# Substitutions at the interface of a minibinder against a SPOR domain

The target is a SPOR domain-containing protein from Cyanophyceae, a member of a domain family best known for binding bacterial peptidoglycan. The binder is a helical minibinder of 82 residues. These are in silico predictions: structures and outcomes alike come from a model's view of the interface, and nothing here is measured.

Target sequence: MFNPPNPLPQPHQATQSPPILNRKAVRYCHIVLPDLPKPVSAILYGGKLYSYVRLYPTLASAQRATERLMVRGNTVVLTEVRKGLIVWVFESDAQPVSPANPRRPTIR

Starting binder sequence: QEEEELRELDYRNLRGAERDLVANLADLIQQEEKITANILAQALRLGVKKLGVSRETANKYVNYFKKYAAKYPKEIYDYFFQ

Structure prediction before any mutation:
Amino acid sequence: MFNPPNPLPQPHQATQSPPILNRKAVRYCHIVLPDLPKPVSAILYGGKLYSYVRLYPTLASAQRATERLMVRGNTVVLTEVRKGLIVWVFESDAQPVSPANPRRPTIR
Amino acid sequence: QEEEELRELDYRNLRGAERDLVANLADLIQQEEKITANILAQALRLGVKKLGVSRETANKYVNYFKKYAAKYPKEIYDYFFQ
């Protein structure tokens, strides 16, 4: 059998599990989103901005939630915190709230 | 009547994306210890843009939270975070 049937949909099963990051791997910030009146909590990771989704008390619950987000094509990451795991979702239309980044004031 | 309306939200029987939206609302309100327009808009954005909940359905849950969760946010939060 050269093309075995897919026993389940493969929307994102080949996708790696989202990374679980510690505090040192991310920068906490706020972002502006075009359809929101005020900035929201976010992280900067790997040059991308991710908005806060939810704190989960266990890894298992966080993983189930990220699977639902990823099935819809979202990119997600997790951060470890004292109370559990926070899920963050990539926001392609976000702008950071950072006075150091609007334009580099000096180029060396 | 407030208890009756909370049960009419029927959050214990929600599934999939609608469940995630309501849980997100409860979490945001618990973290801020108040309901704000920004929290409600953030939850609506998550539901519609990221979870695929219809805008009508997402507005229904957001409006229920505006009415109820000011009085019962911890009860809903505890249900989802047990």

In the starting design, helices 2 and 3 carry most of the modelled interface. On helix 2, D20 forms a salt bridge with target R68, N24 hydrogen-bonds to the backbone of target V53, and D27 and L28 meet target Y52. On helix 3, R45 and K49 face an acidic patch made of target D35, E91 and D93, while K50 reaches target N74, V89, F90 and E91. Leucines L46 and L51 pack on target V53 and L69. Near the end of the chain, F81 lies against target R54, L55 and P57. Each design below is compared with the running best, which changes only when a design is predicted to be better.

## 1. K50->H

K50->H appears to improve predicted binding to the target, by a plain margin, and becomes the running best. K50 forms a salt bridge with target E91, packs on N74 and V89, and hydrogen-bonds to the backbone of F90. H50 gives up the F90 bond but adds side-chain hydrogen bonds to N74 and E91, keeping the packing. A compact, polar aromatic ring probably suits this mixed surface better than a long, flexible chain.

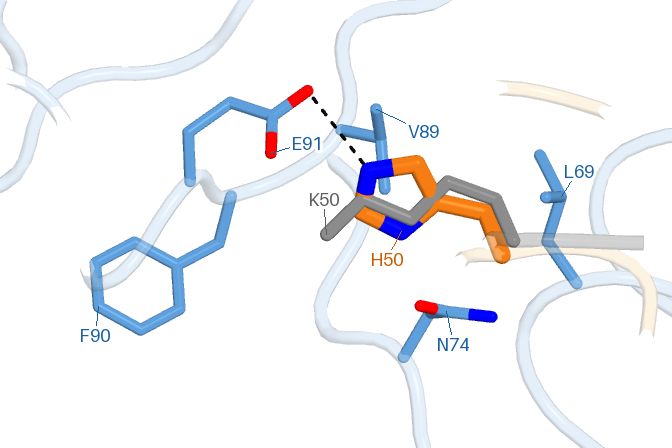
K50->H in close-up, with the old side chain gray, the new one orange and target residues L69, N74, V89, F90 and E91 blue. Throughout, dashed lines are the polar contacts of just the one model drawn; the text follows the consensus of the predictions, so the two can differ.

## 2. L28->A + R45->K + F81->W

On the matter of L28->A + R45->K + F81->W, predicted binding suffers badly, and the running best stands. A28 loses the packing of L28 on target Y52. K45 keeps its salt bridge with target D35 but loses those with E91 and D93. W81 still packs on target L55, though no longer on R54. Lost contact at Y52 and in the acidic patch may both contribute; the three substitutions are not separated.

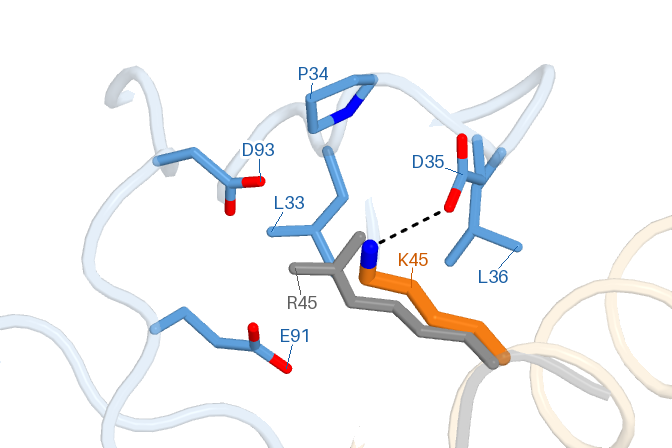
R45->K in close-up, with target residues L33, P34, D35, L36, E91 and D93.

## 3. D27->T + Q31->E + L46->P

Computed D27->T + Q31->E + L46->P vs. the running best; outcome strongly negative for predicted binding, so the design is dropped. D27 and Q31 both hydrogen-bond to target Y52, and D27 also bonds to the backbone of L55; T27 and E31 hold no steady contact. P46 still packs on target V53, but proline fits poorly inside a helix, which may disturb helix 3. D20 gains contacts with target R54 and Y56, evidently not enough to compensate.

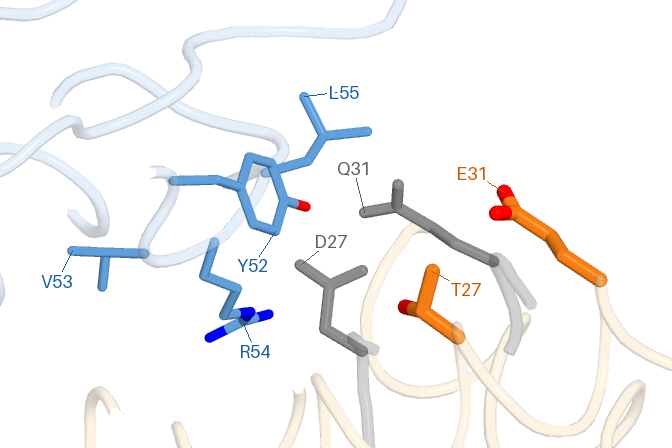
D27->T and Q31->E in close-up, with target residues Y52, V53, R54 and L55.

## 4. G16->V + Q42->S + F81->R

Model says G16->V + Q42->S + F81->R leaves the predicted interface with the target intact, and the running best is kept. V16 gains packing on target R68. S42 gives up the packing of Q42 on target V40 and its hydrogen bond to the backbone of Y52. R81 loses the packing of F81 on target R54 and L55. The losses may be offset by V16, or may simply matter little.

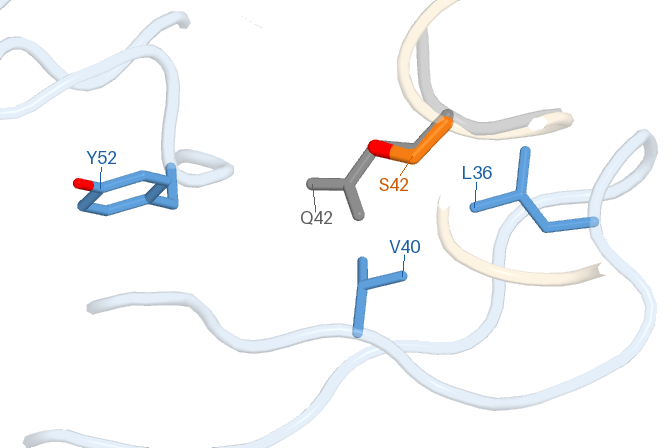
Q42->S in close-up, with target residues L36, V40 and Y52.

## 5. R45->K + H50->Y + F81->E

R45->K + H50->Y + F81->E appears to impair predicted binding to the target severely, and is not carried forward. In the running best, R45 pairs with target D35, E91 and D93, H50 bonds to N74 and E91, and F81 packs on R54 and L55. The model finds no dependable placement for the new design, so its contacts cannot be read. The combination fails as a whole, and the structure does not say which substitution is responsible.

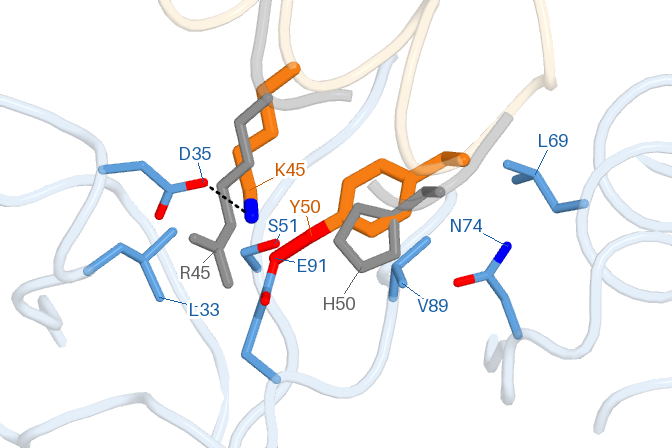
H50->Y and R45->K in close-up, with target residues L33, D35, S51, L69, N74, V89 and E91.

## 6. R45->Q

On the matter of R45->Q, predicted binding suffers greatly, and the running best is unchanged. Here the position is tested alone. R45 packs on target L33, D35 and L36 and forms salt bridges with D35, E91 and D93. Q45 still packs on L33 and L36 but loses every salt bridge. The likely reason is charge: neutral glutamine cannot pair with the acidic patch as arginine does. Neighboring N38 and A41 also lose contacts.

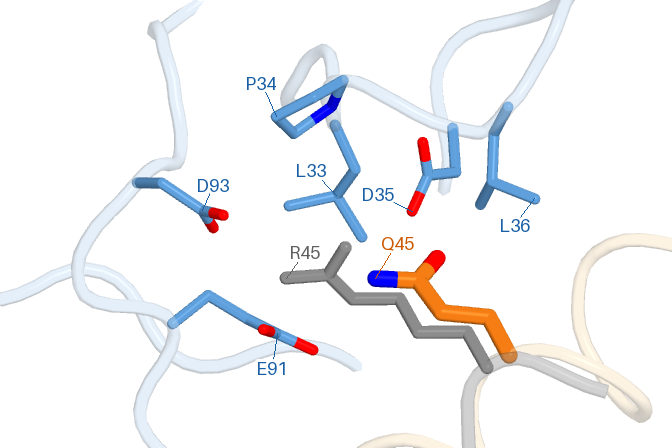
R45->Q in close-up, with target residues L33, P34, D35, L36, E91 and D93.

## 7. N38->R

Computed N38->R vs. the running best; outcome flat for predicted binding, and the substitution is not adopted. N38 packs on target P37 and K38 and hydrogen-bonds to the backbone of K38 and P39. R38 loses those bonds and packs on K38 and V40 instead. Its longer side chain may recover in packing what it loses in hydrogen bonding, even with a like charge nearby on K38.

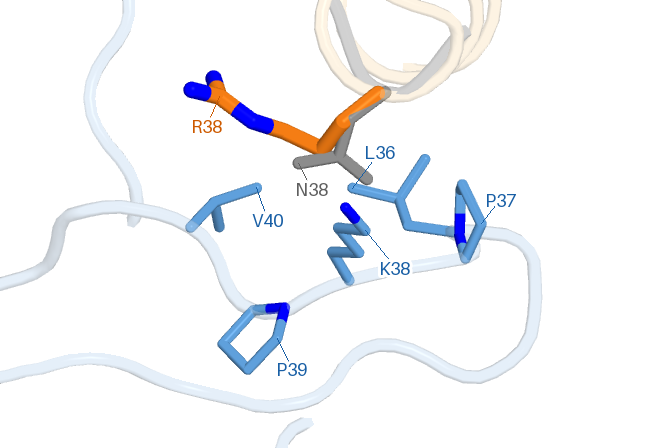
N38->R in close-up, with target residues L36, P37, K38, P39 and V40.

## 8. R45->E + L51->N + G52->S

Model says R45->E + L51->N + G52->S greatly weakens the predicted interface with the target, and the running best stays. R45 pairs with target D35, E91 and D93, L51 packs on L69, and G52 lies near R72 without real contact. The new design has no reliable modelled placement. Glutamate would set a negative charge against an acidic patch, so repulsion is a plausible cause, though polar N51 in place of a leucine could also contribute.

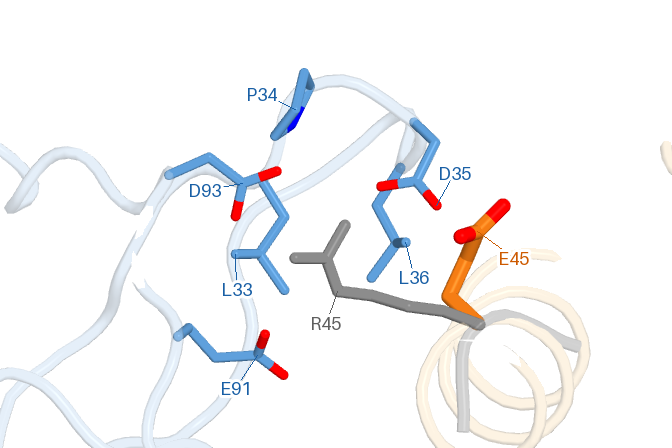
R45->E in close-up, laid onto the earlier design's pose, with target residues L33, P34, D35, L36, E91 and D93.

## 9. A23->Y + N38->F + H50->T

A23->Y + N38->F + H50->T appears to impair predicted binding to the target by a large margin, and is set aside. Y23 packs on target R54, as A23 does. F38 spreads over target L36, P37, K38 and V40 but loses the hydrogen bonds of N38 to the backbone of K38 and P39. T50 keeps packing on V89 and loses contact with N74 and E91. Threonine is probably too short to replace histidine's reach, but the substitutions are not isolated.

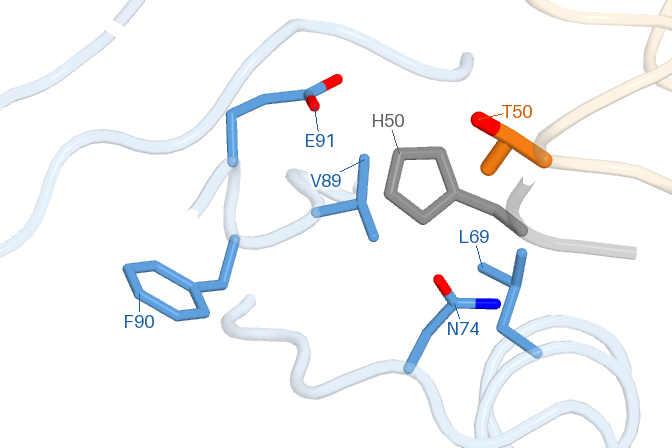
H50->T in close-up, with target residues L69, N74, V89, F90 and E91.

## 10. K49->P

On the matter of K49->P, predicted binding suffers plainly, and the running best is retained. K49 forms salt bridges with target E91 and D93; P49 has no steady contact with the target. Proline carries no charge to offer the acidic patch. It is also a poor helix residue, so this design alone cannot say how much of the loss belongs to the missing lysine.

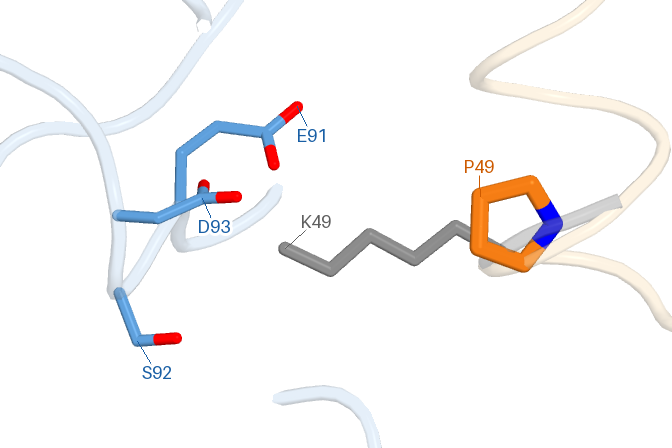
K49->P in close-up, with target residues E91, S92 and D93.

## 11. N38->I

Computed N38->I vs. the running best; outcome plainly negative for predicted binding, and N38 remains. I38 packs on target L36, P37, K38 and V40, more widely than N38, but loses the hydrogen bonds to the backbone of K38 and P39. Those bonds are also absent with R38, which is predicted to be neutral, so their loss is not a full explanation. A greasy side chain beside charged K38 may be the poorer match. A41, Q42 and R45 also lose packing on L36.

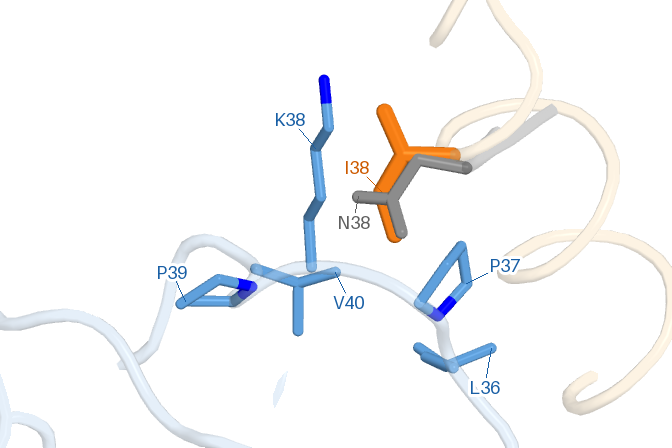
N38->I in close-up, with target residues L36, P37, K38, P39 and V40.

## 12. A23->G + P73->T + F81->N

Model says A23->G + P73->T + F81->N strengthens the predicted interface with the target, plainly so, and this design becomes the running best. G23 loses the packing of A23 on target R54, and N81 loses that of F81 on R54 and L55. Position 73 has no steady contact before or after. Elsewhere, D20 gains a hydrogen bond to target Y56, and the backbone of H50 gains one to R72. These gains may help, but the contacts do not fully explain the result or show which substitution matters.

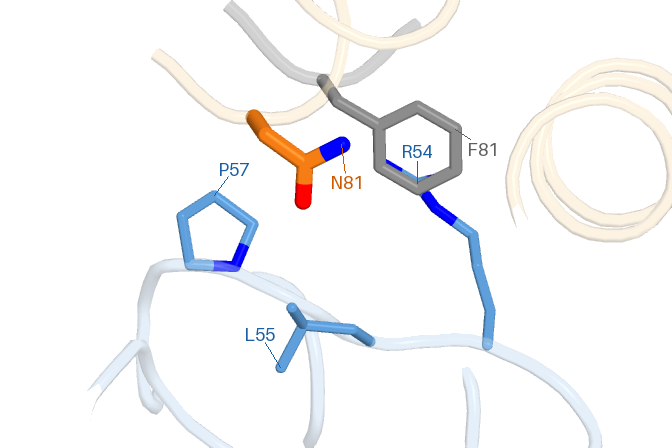
F81->N in close-up, with target residues R54, L55 and P57.

## 13. Q82->L

Q82->L appears to have no effect on predicted binding to the target, and the running best is kept. Q82 sits at the end of the chain, only brushing target P57, and L82 has no steady contact. With so little interface at this position, a change from polar to nonpolar probably has little to act on.

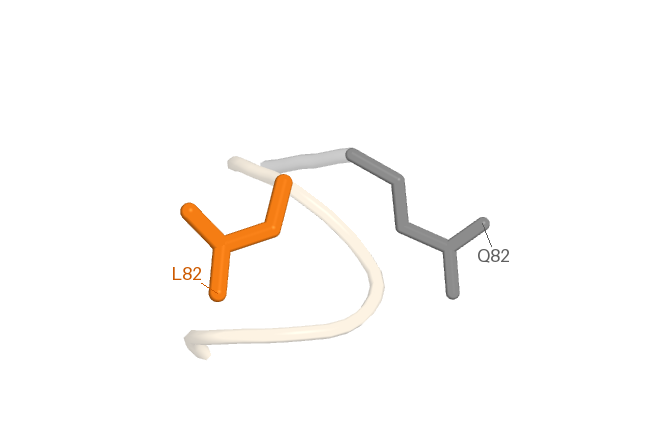
Q82->L in close-up, with no target residue close enough to be drawn.

## 14. N24->S + Q31->R + Q42->R

On the matter of N24->S + Q31->R + Q42->R, predicted binding is unaffected, and the design is not adopted. S24 keeps the hydrogen bond to the backbone of target V53. R31 exchanges a hydrogen bond to target Y52 for packing on it. R42 keeps packing on L36, loses V40 and gains a hydrogen bond to the backbone of Y52. The losses and gains plausibly balance.

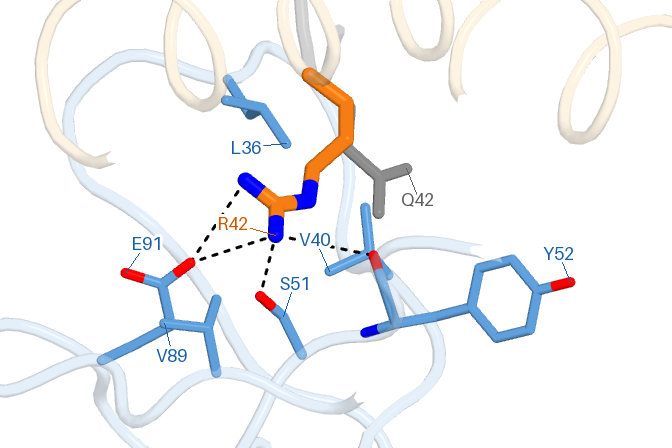
Q42->R in close-up, with target residues L36, V40, S51, Y52, V89 and E91.

## 15. H50->P

Computed H50->P vs. the running best; outcome strongly negative for predicted binding, and H50 stays. H50 bonds through its side chain to target N74 and E91, and through its backbone to R72 and N74. P50 retains the backbone bond to N74 and packing on V89, but loses the rest. Proline's side chain cannot hydrogen-bond, which probably accounts for part of the drop. Q31 and N38 lose contacts as well, so the disturbance reaches beyond position 50.

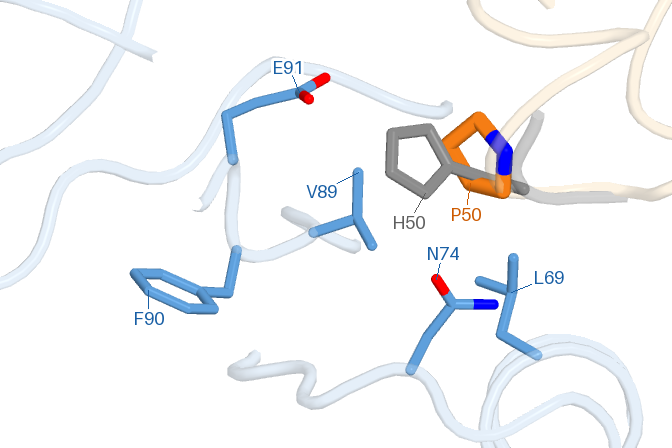
H50->P in close-up, with target residues L69, N74, V89, F90 and E91.

## 16. N24->S

Model says N24->S leaves the predicted interface with the target intact, and the running best does not change. Tested alone, S24 makes the same hydrogen bond to the backbone of target V53 as N24. Both side chains are small and polar, which is probably all this contact requires.

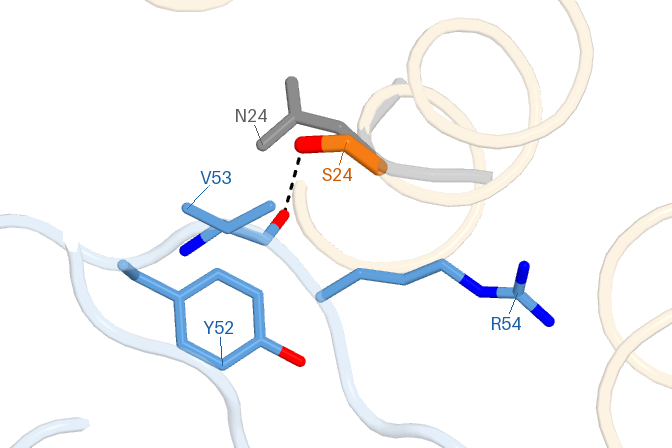
N24->S in close-up, with target residues Y52, V53 and R54.

## 17. A17->T + D20->N + R45->N

A17->T + D20->N + R45->N appears to impair predicted binding to the target severely, and is rejected. T17, like A17, only grazes target R68. N20 loses the salt bridge with R68 and the hydrogen bond to Y56. N45 hydrogen-bonds to E91 but loses the salt bridges with D35, E91 and D93 and the packing on L33 and L36. Lost charge pairing at positions 20 and 45 is the likely cause, with the shares unresolved.

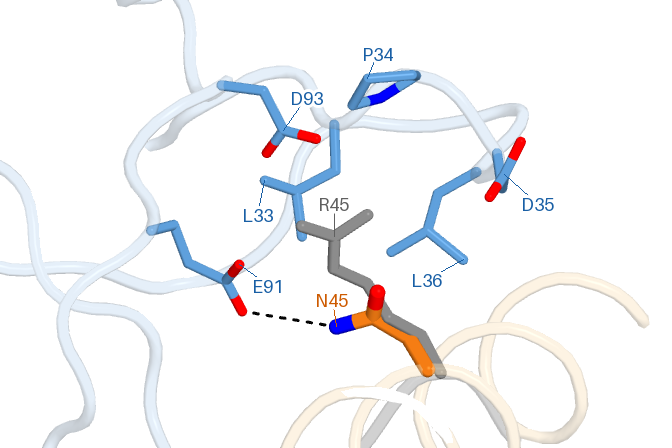
R45->N in close-up, with target residues L33, P34, D35, L36, E91 and D93.

## 18. D27->N + L46->M + K49->E

On the matter of D27->N + L46->M + K49->E, predicted binding suffers plainly, and the running best holds. N27 keeps the hydrogen bonds to target Y52 and the backbone of L55, and adds packing on R54. M46 packs on V53 and also V89. E49, however, replaces a salt bridge with target D93 by a like charge close to D35. That reversal is the most visible fault, though the design does not isolate it.

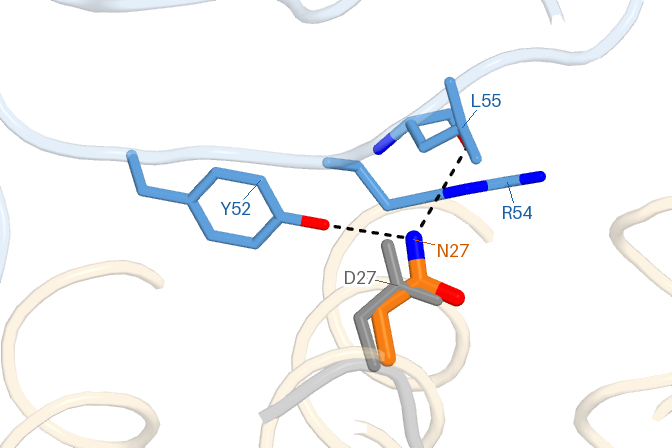
D27->N in close-up, with target residues Y52, R54 and L55.

## 19. L46->I + L51->M + Y77->N

Computed L46->I + L51->M + Y77->N vs. the running best; outcome plainly negative for predicted binding, so the substitutions are not kept. I46 still packs on target V53. M51 loses the packing of L51 on L69, although its backbone bonds to R72. N77 loses only a marginal approach to L55 and K83. D20 and Q31 also lose hydrogen bonds to Y56 and Y52. Poorer packing at L69 may contribute, but the contacts do not single out a cause.

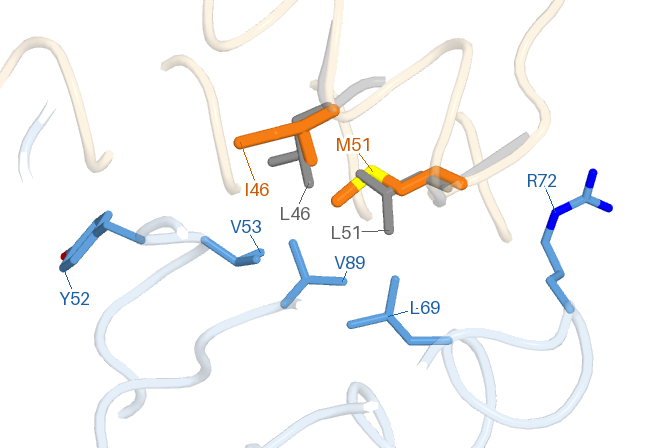
L51->M and L46->I in close-up, with target residues Y52, V53, L69, R72 and V89.

## The overall best design

The overall best is the design that joins K50->H with A23->G + P73->T + F81->N. It is predicted to bind far better than the starting design.

Final binder sequence: QEEEELRELDYRNLRGAERDLVGNLADLIQQEEKITANILAQALRLGVKHLGVSRETANKYVNYFKKYAAKYTKEIYDYFNQ

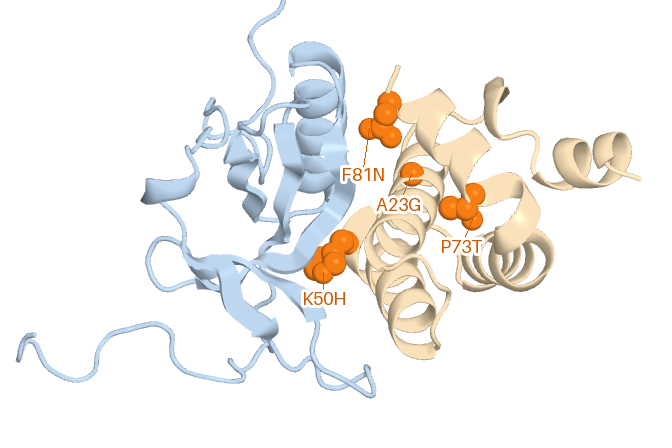
The whole final complex, with the target pale blue, the binder pale orange and the side chains that differ from the start shown as orange spheres.

## What this target wants from a binder

The predictions favor a positively charged helix 3 facing target D35, E91 and D93. Arginine at position 45 is the clearest requirement: glutamine alone is predicted to be far worse, and every design with lysine, glutamate or asparagine there also falls, though in company. Position 49 favors lysine; proline alone is worse, and glutamate is worse in combination.

Position 50 favors histidine, which meets target N74, V89 and E91. It is predicted to beat lysine, while proline is far worse; tyrosine and threonine appear only in failed combinations. Position 38 tolerates asparagine or arginine but not isoleucine, and phenylalanine also fails in a combination, so a polar or charged side chain looks safer there than a greasy one.

On helix 2, a small polar residue at position 24 suffices for the backbone of target V53. Acidic D20 and D27 make fitting contacts with target R68 and Y52, and L28 packs on Y52, but their individual importance is untested. The same caution applies to L46 and L51, whose replacements all come in losing combinations.

Position 81 does not seem to need its aromatic ring, since arginine there is part of a neutral design and asparagine part of an improved one. Position 82 looks free to vary. The predictions advise against removing or reversing positive charge beside the acidic patch, and against proline at positions 49 and 50 of helix 3.